# Designing a minibinder against a Chloroflexota VWA domain-containing protein

The target, a VWA domain-containing protein from unclassified Chloroflexota (possibly one domain of it): MGHPSLGLPPADRTAGHPRAAARLRAERHRLAPLALEASVRLAPAFAARYSEVDMRRFLRDLDRHIEQLARALETDEDGFVTNYGEWLVPVYRRRGVPMRDFIVLLGGLRDAVLTVLPSEDVTVTRRLIERWAGRLKHHGRLPGDHQGNRIVRFFWKGAGFADDSVV

The starting binder, 88 residues long: SVKILSDEELVKIIKEIFKKIMKLKKKIDKMEEAGDNSEEEKNKIRKKLEELKAEISNYMETQPLSLKLKKGFSELDFMIMYLDDLLE

The site is largely helical, with an aromatic patch (target Phe80, Tyr84 and Trp87) flanked by arginines. The binder's third helix lies across it, while its first helix meets target Phe155 and Trp156. All structures and binding changes here are computed, not measured. Each mutant is built on and compared with the incumbent, the best design so far.

## K71P

Problem: Binder Lys71, in helix 3, rests against target Phe80 and forms a salt bridge with Glu77. Is K71P likely to harm binding?

Solution: Yes, predicted binding is far worse, and no reliable complex emerges. Proline lacks the backbone NH a helix needs, so it probably distorts this one.

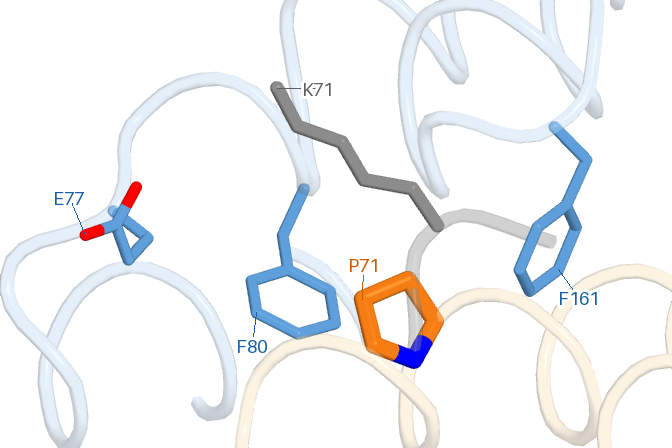
K71P near target Glu77 and Phe80, with the old side chain gray, the new one orange and target residues blue. Only one of the repeated predictions is pictured each time, with dashes for its possible hydrogen bonds; the discussion ignores those that don't recur across predictions.

## K15W

Problem: Binder Lys15, in helix 1, touches target Phe155 and Trp156 and hydrogen-bonds to the Phe155 backbone. Is K15W a gain-of-affinity substitution?

Solution: No, it reduces predicted affinity. The tryptophan touches only Trp156, the binder moves, and its Phe18 loses Trp156. Added bulk apparently cannot replace the hydrogen bond.

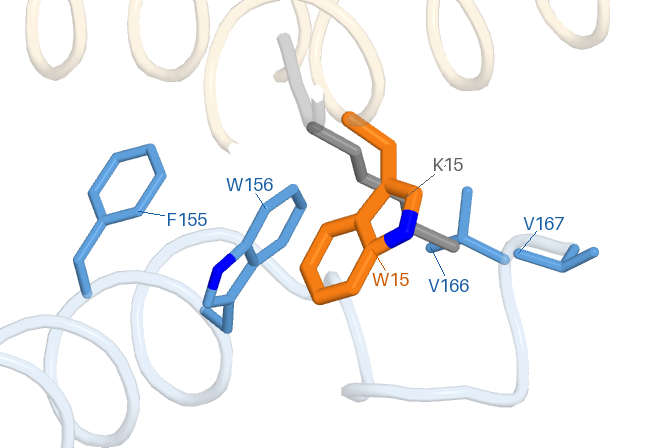
K15W beside target Phe155 and Trp156.

## M81Q

Problem: Binder Met81, in helix 3, nestles among target Arg64, Tyr84, Trp87 and Leu88. True or false: M81Q changes binding very little.

Solution: False; predicted binding deteriorates sharply, leaving no dependable placement. Glutamine is similar in size, but this mostly hydrophobic pocket probably leaves its amide without partners.

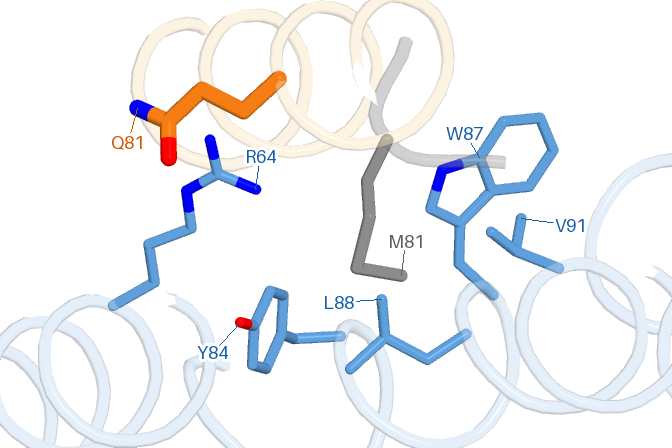
M81Q among target Arg64, Tyr84, Trp87 and Leu88.

## E88Q

Problem: The binder's terminal Glu88 forms salt bridges with target Arg57 and Arg60. Is E88Q likely to be harmful?

Solution: Yes, the model finds it very harmful. Gln88 only grazes Arg57, and the binder repositions, its Glu75 gaining target Asn83 and Phe155. Since the side chain's shape hardly changes, the lost charge is the likely cause.

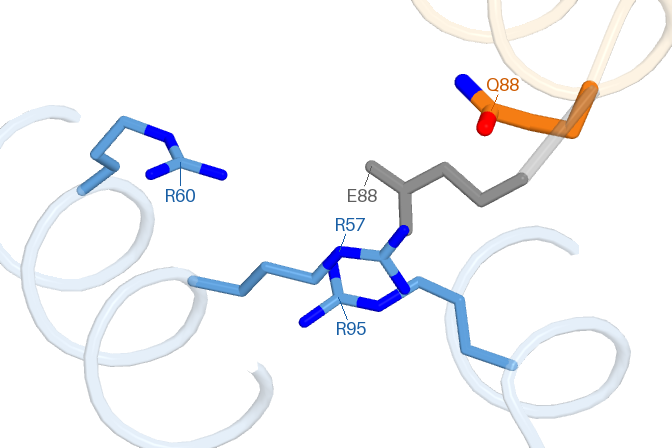
E88Q near target Arg57 and Arg60.

## K25N

Problem: Binder Lys25, in helix 1, makes no lasting target contact. Does K25N raise affinity?

Solution: No, computed affinity falls. Asn25 brushes target Ile151 as the binder shifts. Binder Met22 and Tyr82 gain contacts with target Val152 and Ile151, but Asp85 loses its salt bridge to Arg95. Asparagine's weaker helix preference may contribute.

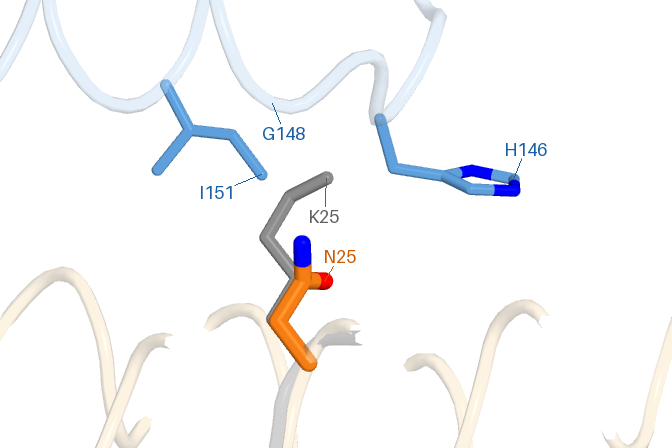
K25N near target Ile151, with the old binder laid onto the new pose.

## K71M

Problem: Binder Lys71 still lies against target Phe80 and pairs with Glu77. True or false: K71M leaves binding much as it is.

Solution: True, by the model, and the incumbent stays. In a shifted arrangement, methionine touches target Glu77, Gly79 and Phe80. The salt bridge thus seems dispensable, which supports blaming proline's effect on the backbone.

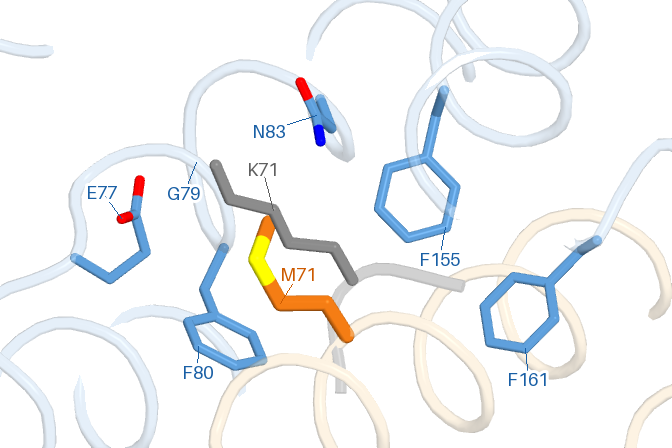
K71M with target Glu77, Gly79 and Phe80.

## L67D

Problem: Binder Leu67, early in helix 3, sits against target Thr75, Glu77 and Phe80. Is L67D likely to hurt binding?

Solution: Yes, severely, in a prediction that finds no convincing complex. Aspartate probably both sacrifices hydrophobic contact and repels Glu77.

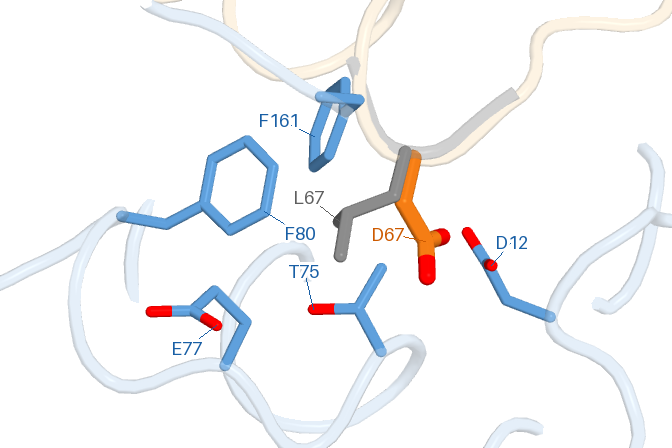
L67D near target Thr75, Glu77 and Phe80, laid onto the earlier design's pose.

## L86K

Problem: Binder Leu86, late in helix 3, leans on target Arg94. Is L86K a gain-of-affinity substitution?

Solution: Yes, predicted affinity improves, and this mutant becomes the incumbent. Lysine still touches Arg94, while binder Glu88 loses its bridge to Arg60. These contacts do not explain the gain; perhaps a polar side chain suits the edge of the interface.

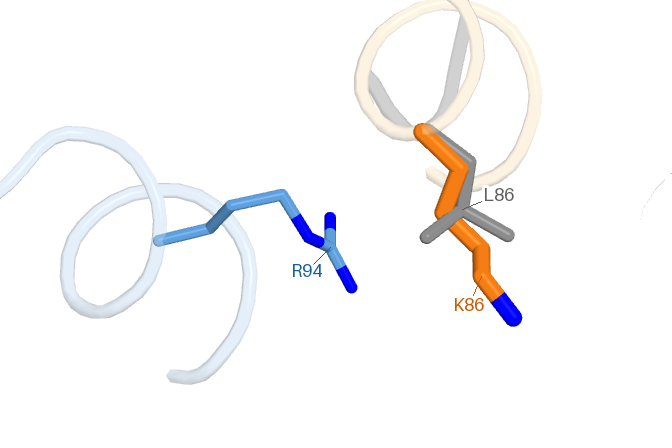
L86K beside target Arg94.

## F18I

Problem: Binder Phe18, in helix 1, contacts target Ile151, Val152 and Trp156. True or false: F18I makes little difference to binding.

Solution: True; predicted binding is about the same, so Phe18 stays. The binder resettles with Ile18 against target Phe161, and Glu88 regains Arg60. This hydrophobic region seems to accept more than one arrangement.

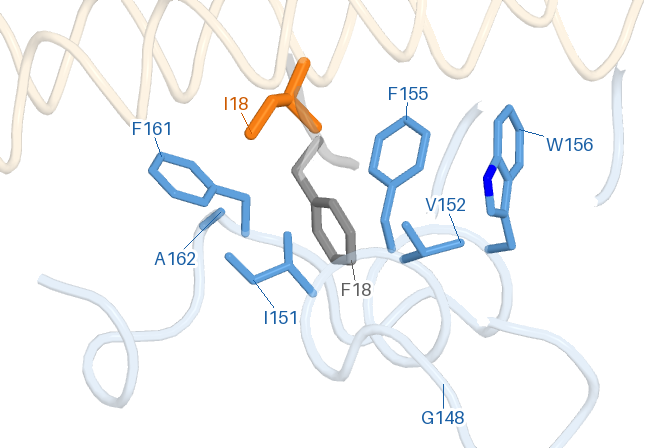
F18I among target Ile151, Val152, Trp156 and Phe161.

## D85F

Problem: Binder Asp85, in helix 3, touches target Val91 and forms salt bridges with Arg94 and Arg95. Is D85F likely to be harmful?

Solution: Yes, modelled binding is far poorer, with no trustworthy docking. A bulky neutral ring probably crowds the arginines while leaving their charge unmatched.

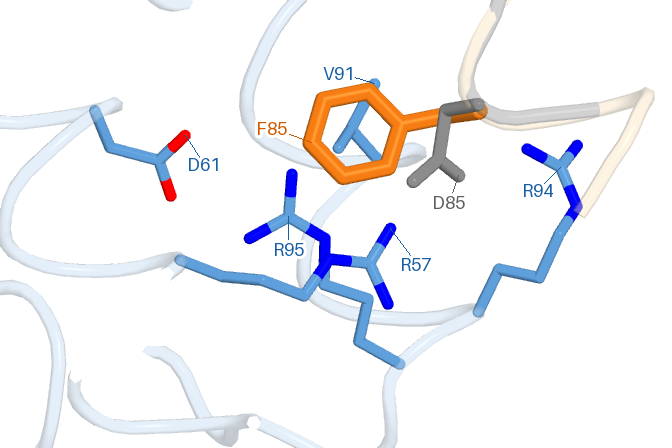
D85F near target Val91, Arg94 and Arg95, laid onto the earlier design's pose.

## E75S

Problem: Binder Glu75, in helix 3, hydrogen-bonds to target Trp87, touches Ile151 and forms a salt bridge with Arg150. Does E75S increase affinity?

Solution: No, it greatly reduces predicted affinity. The binder shifts and Glu88 recovers Arg60, but Ser75 merely skims target Phe155, Trp156 and Ala159. Serine is probably too short to reach glutamate's polar partners.

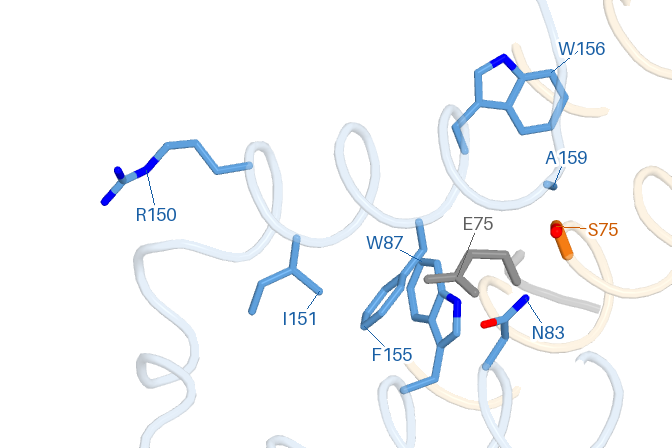
E75S with target Trp87, Arg150, Ile151 and Phe155.

## S74G

Problem: Binder Ser74, in helix 3, hydrogen-bonds to target Arg71 and touches Phe80. True or false: S74G changes binding very little.

Solution: False; computed binding deteriorates. Gly74 scarcely reaches Arg71, and binder Lys70 loses Phe80, although Glu88 regains Arg60. Glycine removes the hydroxyl and may loosen the helix.

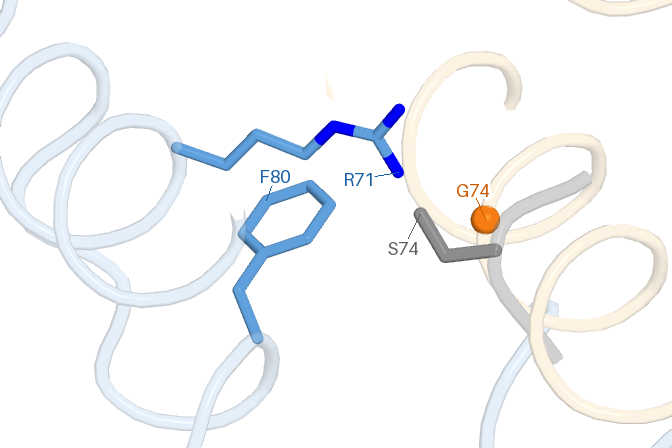
S74G beside target Arg71 and Phe80.

## F78N

Problem: Binder Phe78, in the middle of helix 3, contacts target Gln68, Asn83, Tyr84 and Trp87. Is F78N likely to harm binding?

Solution: No, it is predicted to help, and L86K+F78N becomes the incumbent. Asn78 keeps Tyr84 and Trp87. Binder Glu75 gains a hydrogen bond to Asn83 while lying less closely against Trp87, Glu88 regains Arg60, and Lys86 leaves Arg94. The smaller side chain may let Glu75 reach Asn83.

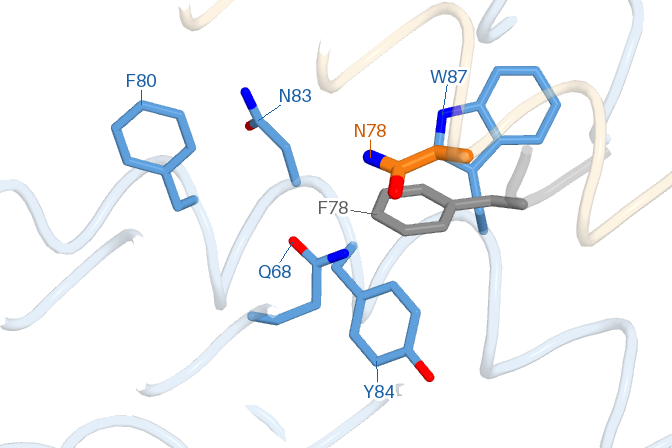
F78N among target Gln68, Asn83, Tyr84 and Trp87.

## Y82D

Problem: Binder Tyr82, in helix 3, lies against target Trp87 and Pro90. Is Y82D a gain-of-affinity substitution?

Solution: No, predicted affinity drops steeply, and the model cannot place the binder with confidence. A short, charged side chain is presumably a poor cover for these nonpolar rings.

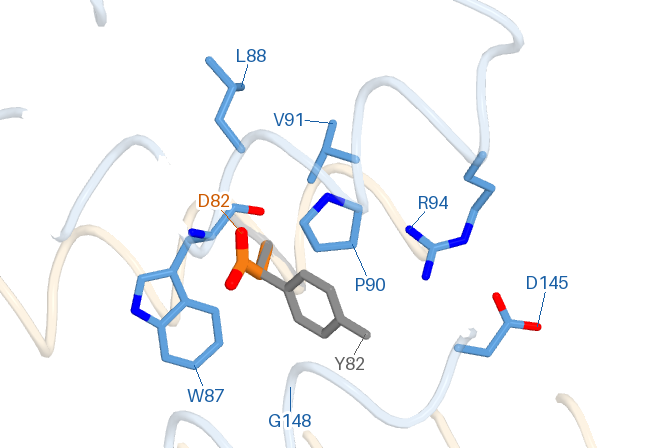
Y82D near target Trp87 and Pro90, laid onto the earlier design's pose.

## K68P

Problem: In the incumbent, binder Lys68, near the start of helix 3, only brushes target Ala159 and Gly160. True or false: K68P has little effect on binding.

Solution: True, as predicted binding hardly moves; the substitution is not kept. Pro68 makes no persistent target contact, and binder Lys86 returns to Arg94. Proline is often tolerated in a helix's first turn, which may explain the contrast with K71P.

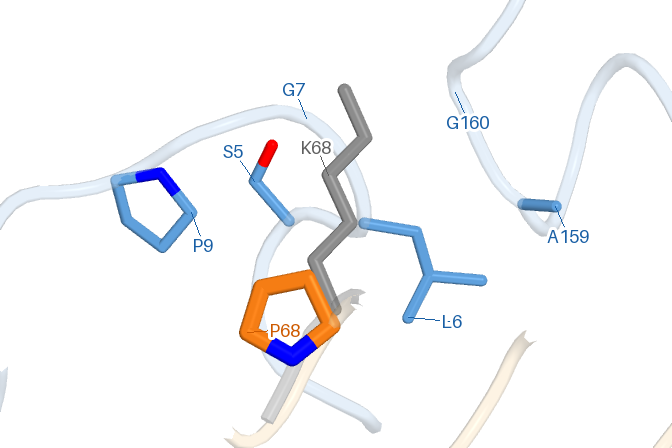
K68P near target Ala159 and Gly160.

## The final design

The best design is L86K+F78N: SVKILSDEELVKIIKEIFKKIMKLKKKIDKMEEAGDNSEEEKNKIRKKLEELKAEISNYMETQPLSLKLKKGFSELDNMIMYLDDKLE

Its modelled interface is confident, and it is predicted to bind far better than the starting binder.

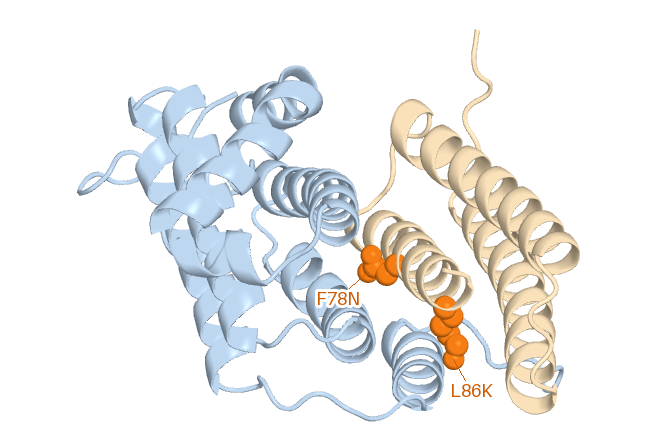
The final complex, with the target pale blue, the binder pale orange and the substituted side chains as orange spheres.

## What the target wants

The predictions favor an intact third helix with hydrophobic side chains at binder positions 67, 81 and 82: leucine against target Phe80, methionine between Tyr84 and Leu88, and tyrosine against Trp87 and Pro90. They favor acids at 85 and 88, facing target Arg94, Arg57 and Arg60. Hydrogen bonds complete the interface, from binder Glu75 to target Asn83 and Trp87, and from binder Ser74 to target Arg71.

Larger or more hydrophobic is not always preferred: asparagine outperforms phenylalanine at binder position 78, and lysine outperforms leucine at 86. Position 71 accepts lysine or methionine, 18 phenylalanine or isoleucine, and 68 even proline.

The predictions disfavor aspartate at 67 or 82, glutamine at 81, neutral replacements for the acids, and proline or glycine within the body of helix 3. In helix 1, they argue against tryptophan at 15 and asparagine at 25.